Reshaping a minibinder against a Flavobacteriaceae antitoxin domain

The starting design is a 92-residue minibinder that lays two helices against its target, an antitoxin Xre/MbcA/ParS-like toxin-binding domain-containing protein from Flavobacteriaceae.

Target sequence: MLEKFYKGDDSWEKFVSVFPKHSSLQCNVDYSQLYNNLNKNEDLSIVIYELLGAENSLKWINENSPALNGLRPVDCLEGNLLNRLKVMLMRF

Starting design: SNLLFLSREEIRELFRELLKIFREIRRRAKGGDREELSELMSEFMHVHSAFLASEEEEEEGEEEKPVKFDVEKFMKVAKRIKKLYDKVIAAN

The binder's first helix reaches target Phe92 and the backbone of target residues 50 to 52. Its second runs from target Glu55, past Trp60 and the Pro66 loop, to Met1 and Leu2. All structures and outcomes here are computed, not measured. Each design is built on the running best and compared with it, and replacements always refer to the binder.

1. Binder Leu52, in the second helix, rests against target Ala67, Met88 and Arg91. What does L52V do? Result: It is expected to enhance affinity and becomes the running best. Valine keeps target Ala67 and Arg91 and trades Met88 for Leu2, while binder Ala50 reaches target Pro66. A shorter side chain may let the helix settle closer.

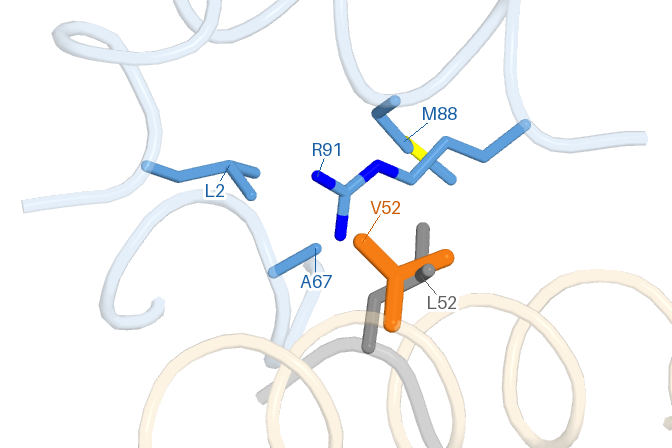
L52V with target Leu2, Ala67, Met88 and Arg91; in close-ups the old side chain is gray, the new one orange and target residues blue. In every panel, a dashed line is a polar contact in that particular model; a bond that most other predictions lack is treated as absent in the text.

2. Binder Glu55, a turn further along, forms a salt bridge with target Arg91. How does the charge reversal E55R fare? Result: The calculation favors it, and it is kept. Arginine only grazes target Met1, but binder Arg12 gains a hydrogen bond to the backbone of target Phe92. The bridge appears dispensable, and any benefit may be indirect.

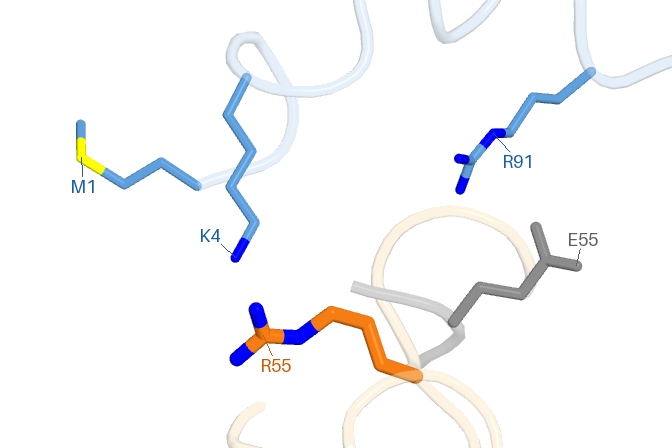
E55R with target Met1, Lys4 and Arg91.

3. Binder Leu19, in the first helix, touches target Phe92, and binder Met45, in the second, contacts target Leu52, Trp60 and Phe92. What follows from L19V/M45R? Result: The design is predicted to bind far more weakly and is dropped. It has no reliable placement on the target. Burying a charge in this hydrophobic patch is a plausible cause, but the replacements are not tested separately.

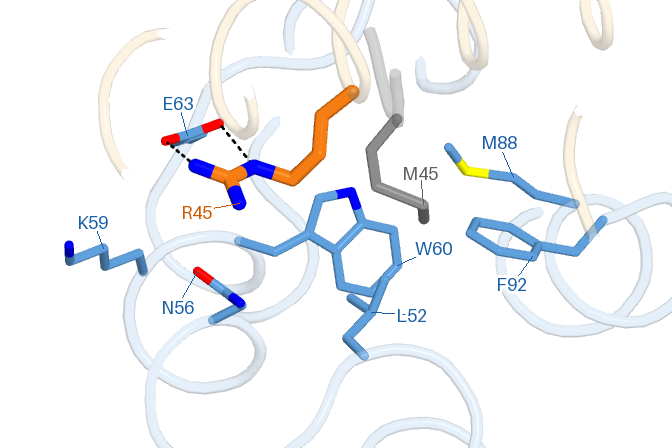
M45R with target Leu52, Asn56, Lys59, Trp60, Glu63, Met88 and Phe92.

4. Binder Leu19 and His48 touch target Phe92, and His48 also hydrogen-bonds to the backbone of target Arg91. Binder His46 and Ala53 meet target Pro66 and Ala67, respectively. What about L19V/H46M/H48M/A53Y? Result: It is strongly disfavored and set aside. Again the binder's position is uncertain. L19V is common to this design and the previous one, which makes it a suspect without isolating it.

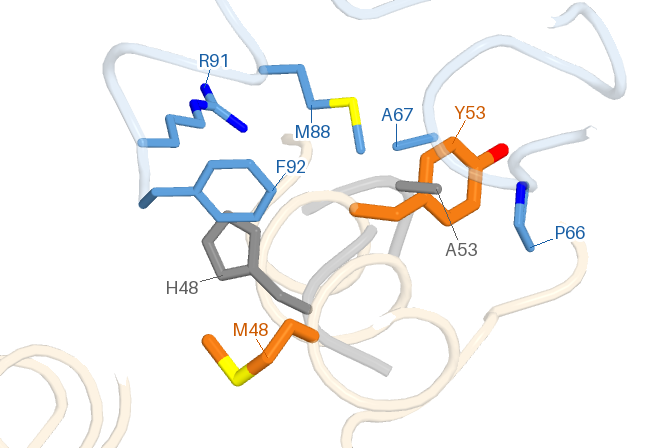
A53Y and H48M with target Pro66, Ala67, Met88, Arg91 and Phe92.

5. Binder Val67, in a loop, just brushes target Pro66. Does V67I matter? Result: Predicted affinity is about the same, so valine stays. Isoleucine sits more fully against the proline, but this peripheral contact seems to add little.

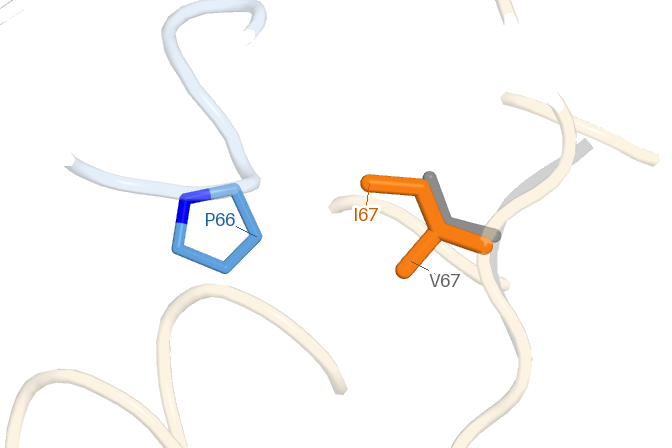
V67I with target Pro66.

6. In the binder's second helix, Ser38 hydrogen-bonds to target Asn56 and Lys59, Met41 touches target Leu52 and Asn56, and Arg55 grazes target Met1. Binder Glu58, in a loop, has no lasting contact. What does S38K/M41V/R55L/E58L do? Result: It is predicted to bind more tightly, and all four replacements carry forward. Lys38 lies along target Lys59, Val41 keeps target Asn56, Leu55 meets target Leu2, Phe5 and Arg91, and Leu58 skims target Phe5. Added nonpolar contact may help, though no single replacement can be credited.

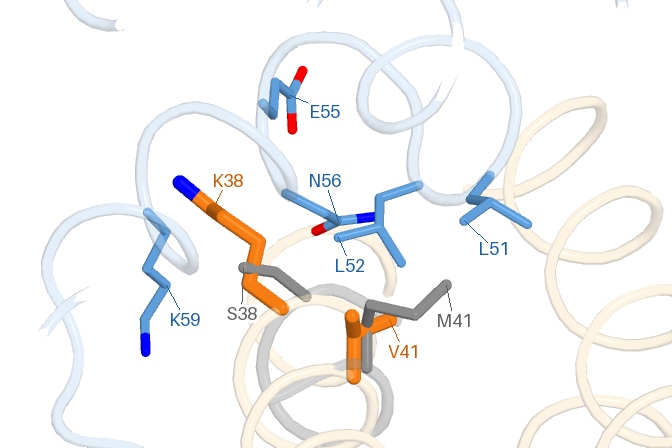
S38K and M41V with target Leu51, Leu52, Glu55, Asn56 and Lys59.

7. Binder Arg26, in the first helix, lies against target Leu52 and Gly53 and hydrogen-bonds to the former's backbone. What is the effect of R26A? Result: It is expected to reduce affinity, so arginine stays. Alanine scarcely reaches target Asn56. Binder Phe22 and Val41 now touch target Leu52, apparently without making up for arginine's reach and hydrogen bond.

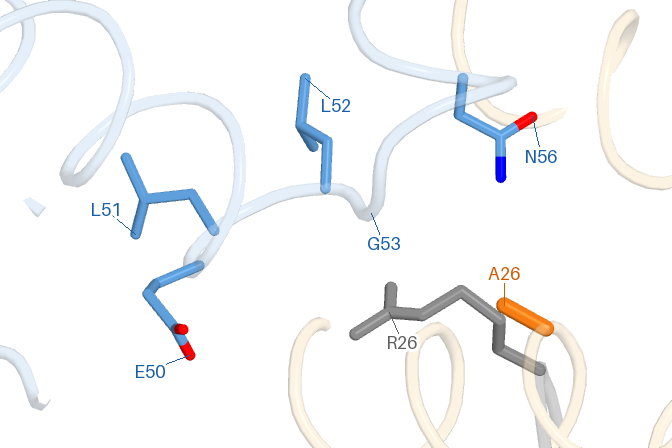
R26A with target Glu50, Leu51, Leu52, Gly53 and Asn56.

8. Binder Ala53 sits against target Pro66 and Ala67. How does A53K compare? Result: The calculation has no real preference, and the running best stands. Lysine keeps those contacts and hydrogen-bonds to target Asn69, but approaches the positive target Arg84. The effects may cancel.

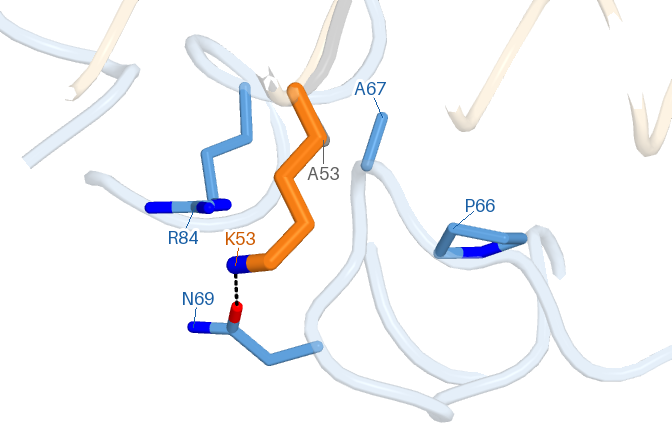
A53K with target Pro66, Ala67, Asn69 and Arg84.

9. Binder Val47, in the second helix, makes no consistent target contact. What does V47S change? Result: Predicted binding is essentially unchanged, and valine stays. Serine makes no consistent contact either, which probably explains the tolerance.

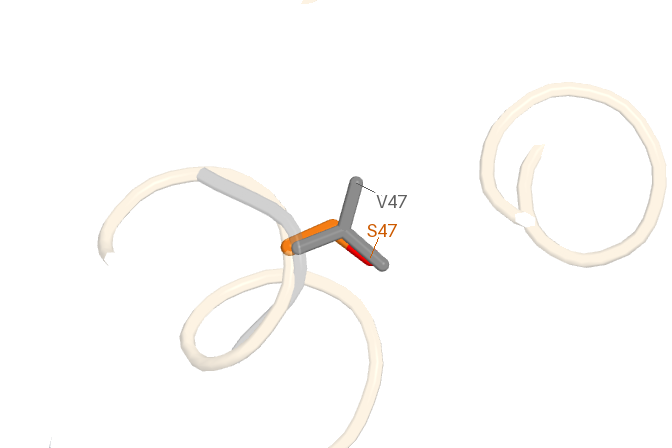
V47S, with no target residue close enough to draw.

10. Binder Arg12, in the first helix, hydrogen-bonds to the backbone of target Met90, Arg91 and Phe92, despite sharing Arg91's charge. Binder Leu19 touches target Phe92. How does R12E/L19P fare? Result: It is expected to reduce affinity greatly and is discarded. Glu12 forms a salt bridge with target Arg91, which Pro19 also touches, but the backbone bonds vanish, as does binder Arg16's bond to target Phe92. Losing these bonds, distorting the helix with proline, or both could be responsible.

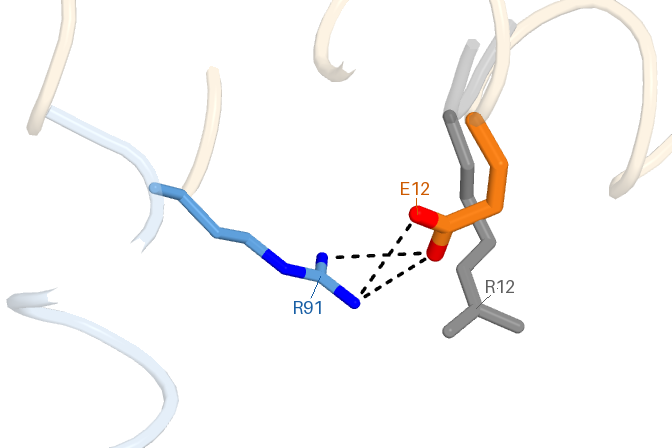
R12E with target Arg91, the old binder overlaid on the new pose.

11. Binder Leu55 contacts target Leu2, Phe5 and Arg91. What happens with L55D? Result: Predicted affinity holds about level, and leucine remains. Aspartate gives up target Leu2 and Phe5 but forms a salt bridge with Arg91. The trade appears even, suggesting that this position does not need a hydrophobic side chain.

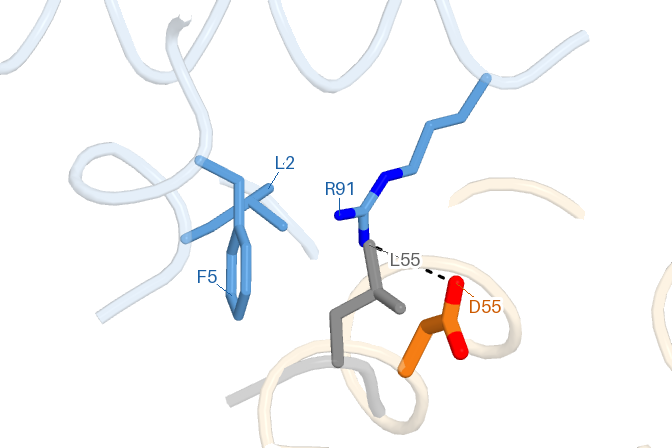
L55D with target Leu2, Phe5 and Arg91.

12. Binder Lys38 lies along target Lys59. What does K38E do? Result: The design is predicted to bind much more weakly, so lysine stays. Glutamate ends up near target Glu55 and forms no salt bridge with target Lys59, while binder His48 and Ser49 lose target Met88. Repulsion between the glutamates is the likely reason.

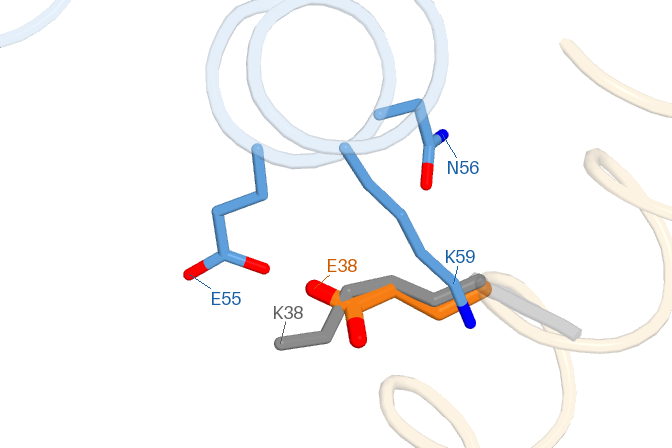
K38E with target Glu55, Asn56 and Lys59.

13. Binder Arg16, in the first helix, rests on target Phe92 and hydrogen-bonds to its backbone. What about R16A? Result: The calculation strongly disfavors it, and arginine is retained. Alanine loses touch with the target, and binder Arg12 also loses its bond to target Phe92. That residue ends the modelled chain, so its terminal carboxylate may be what suits arginine so well.

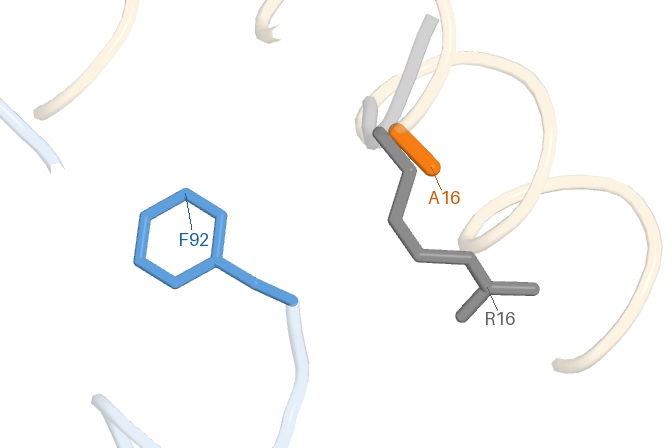
R16A with target Phe92.

14. Binder Arg8, in the first helix, has no persistent contact, while binder Ala53 touches target Pro66 and Ala67. What comes of R8N/A53K? Result: The pair is expected to enhance affinity and becomes the running best. Asn8 stays clear of the target, and Lys53 touches target Pro66 and hydrogen-bonds to Asn69, near Arg84. Since A53K alone was neutral in design 8, R8N or the combination seems to matter, but the contacts do not show why.

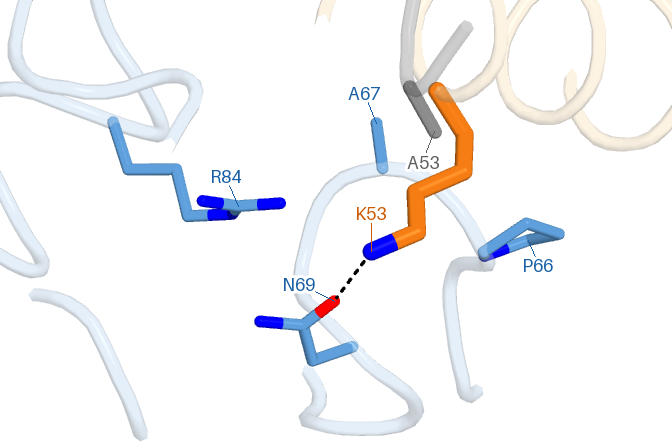
A53K with target Pro66, Ala67, Asn69 and Arg84.

15. Binder Ser42, in the second helix, hydrogen-bonds to target Lys59 and Glu63. How does S42A compare? Result: It is predicted to bind about as tightly, and serine stays. Alanine leans on target Lys59, and binder Val41 gains target Leu52. The hydrogen bonds may be worth little because water can satisfy the same groups.

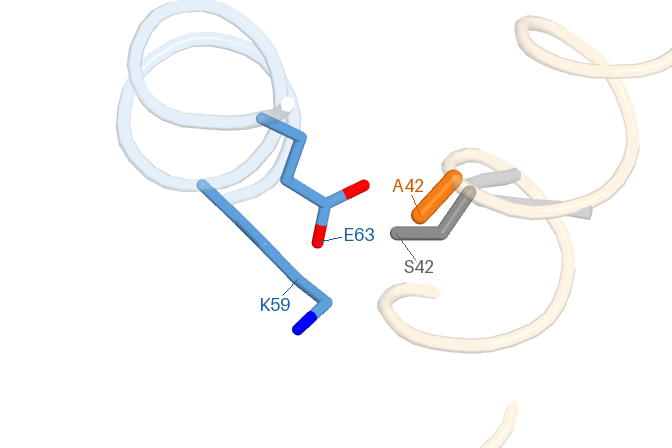
S42A with target Lys59 and Glu63.

16. Binder Arg12 bonds to the backbone of target Met90, Arg91 and Phe92, and binder Phe51, in the second helix, has no regular contact. What does R12H/F51Y do? Result: It is disfavored and not adopted. His12 still touches target Arg91 and Phe92 but bonds only to Arg91's backbone, while Tyr51 grazes that same arginine. Histidine's shorter reach may be the cost, though tyrosine could contribute.

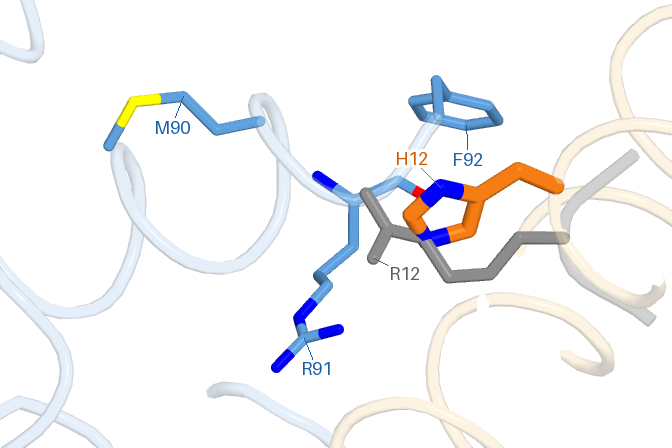
R12H with target Met90, Arg91 and Phe92.

17. Binder His48, in the second helix, lies against target Phe92. What follows from H48V? Result: A large drop in affinity is predicted, so histidine stays. The binder docks differently, with Val48 against target Phe15 and Val18. The histidine ring probably helps seat target Phe92 in a way that small, branched valine cannot.

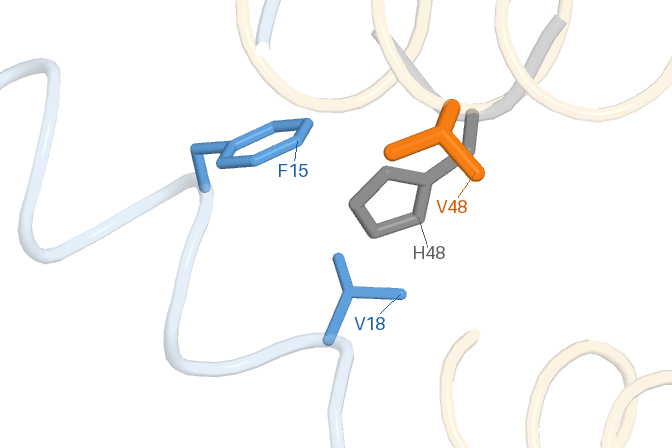
H48V with target Phe15 and Val18, the old binder overlaid on the new pose.

18. Binder Lys53 touches target Pro66 and hydrogen-bonds to target Asn69. How does K53P fare? Result: It is predicted to bind more weakly and is left behind. Proline contacts only target Ala67, and neighboring binder Val52 loses target Ala67 and Met88. Since alanine also served here, helix distortion is a likelier cause than the lost hydrogen bond alone.

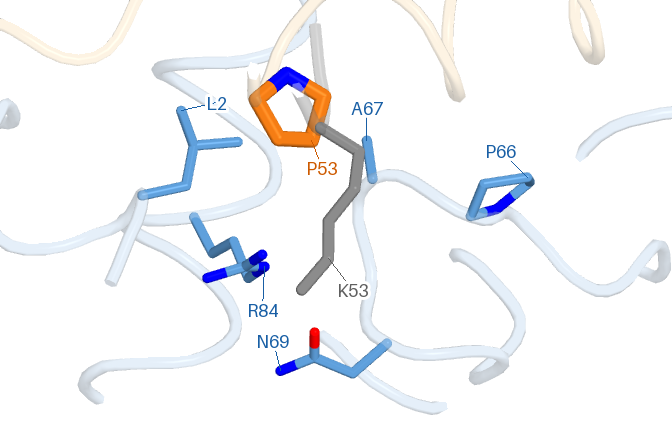
K53P with target Leu2, Pro66, Ala67, Asn69 and Arg84.

The best overall is design 14, which carries R8N/S38K/M41V/L52V/A53K/E55L/E58L relative to the start. It is predicted to bind far more tightly than the starting design, with a confidently modelled interface.

Final design: SNLLFLSNEEIRELFRELLKIFREIRRRAKGGDREELKELVSEFMHVHSAFVKSLEELEEGEEEKPVKFDVEKFMKVAKRIKKLYDKVIAAN

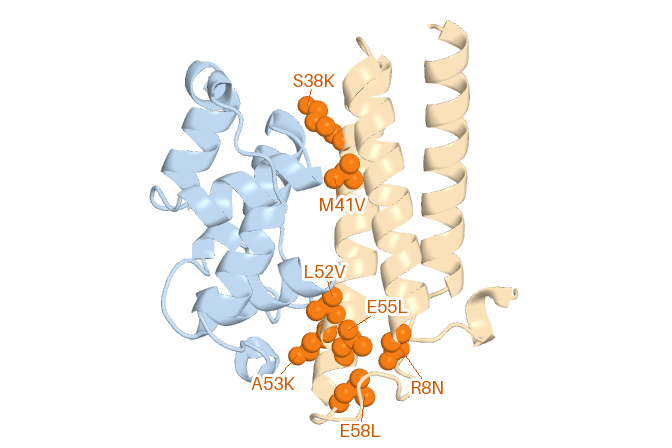
The final complex, with the target pale blue, the binder pale orange and side chains that differ from the start as orange spheres.

The predictions favor a binder that surrounds target Phe92. Binder Arg16 and His48 have the clearest support, as replacing either alone is very costly. Binder Arg12 adds backbone hydrogen bonds, and hydrophobic Leu19 and Met45 line the site, though these three were changed only alongside other residues. Elsewhere, the predictions favor a long hydrogen-bond donor at binder position 26, valine over leucine at 52, and lysine over glutamate at 38, near target Glu55. Binder positions 42, 47, 55 and 67 tolerate some variety, and 53 accepts alanine or lysine.

The calculations argue against shortening the arginines that reach the target's backbone, shrinking binder His48, placing an acid at binder position 38 and putting proline in the contacting helices. A new salt bridge or hydrogen bond does not by itself promise tighter predicted binding.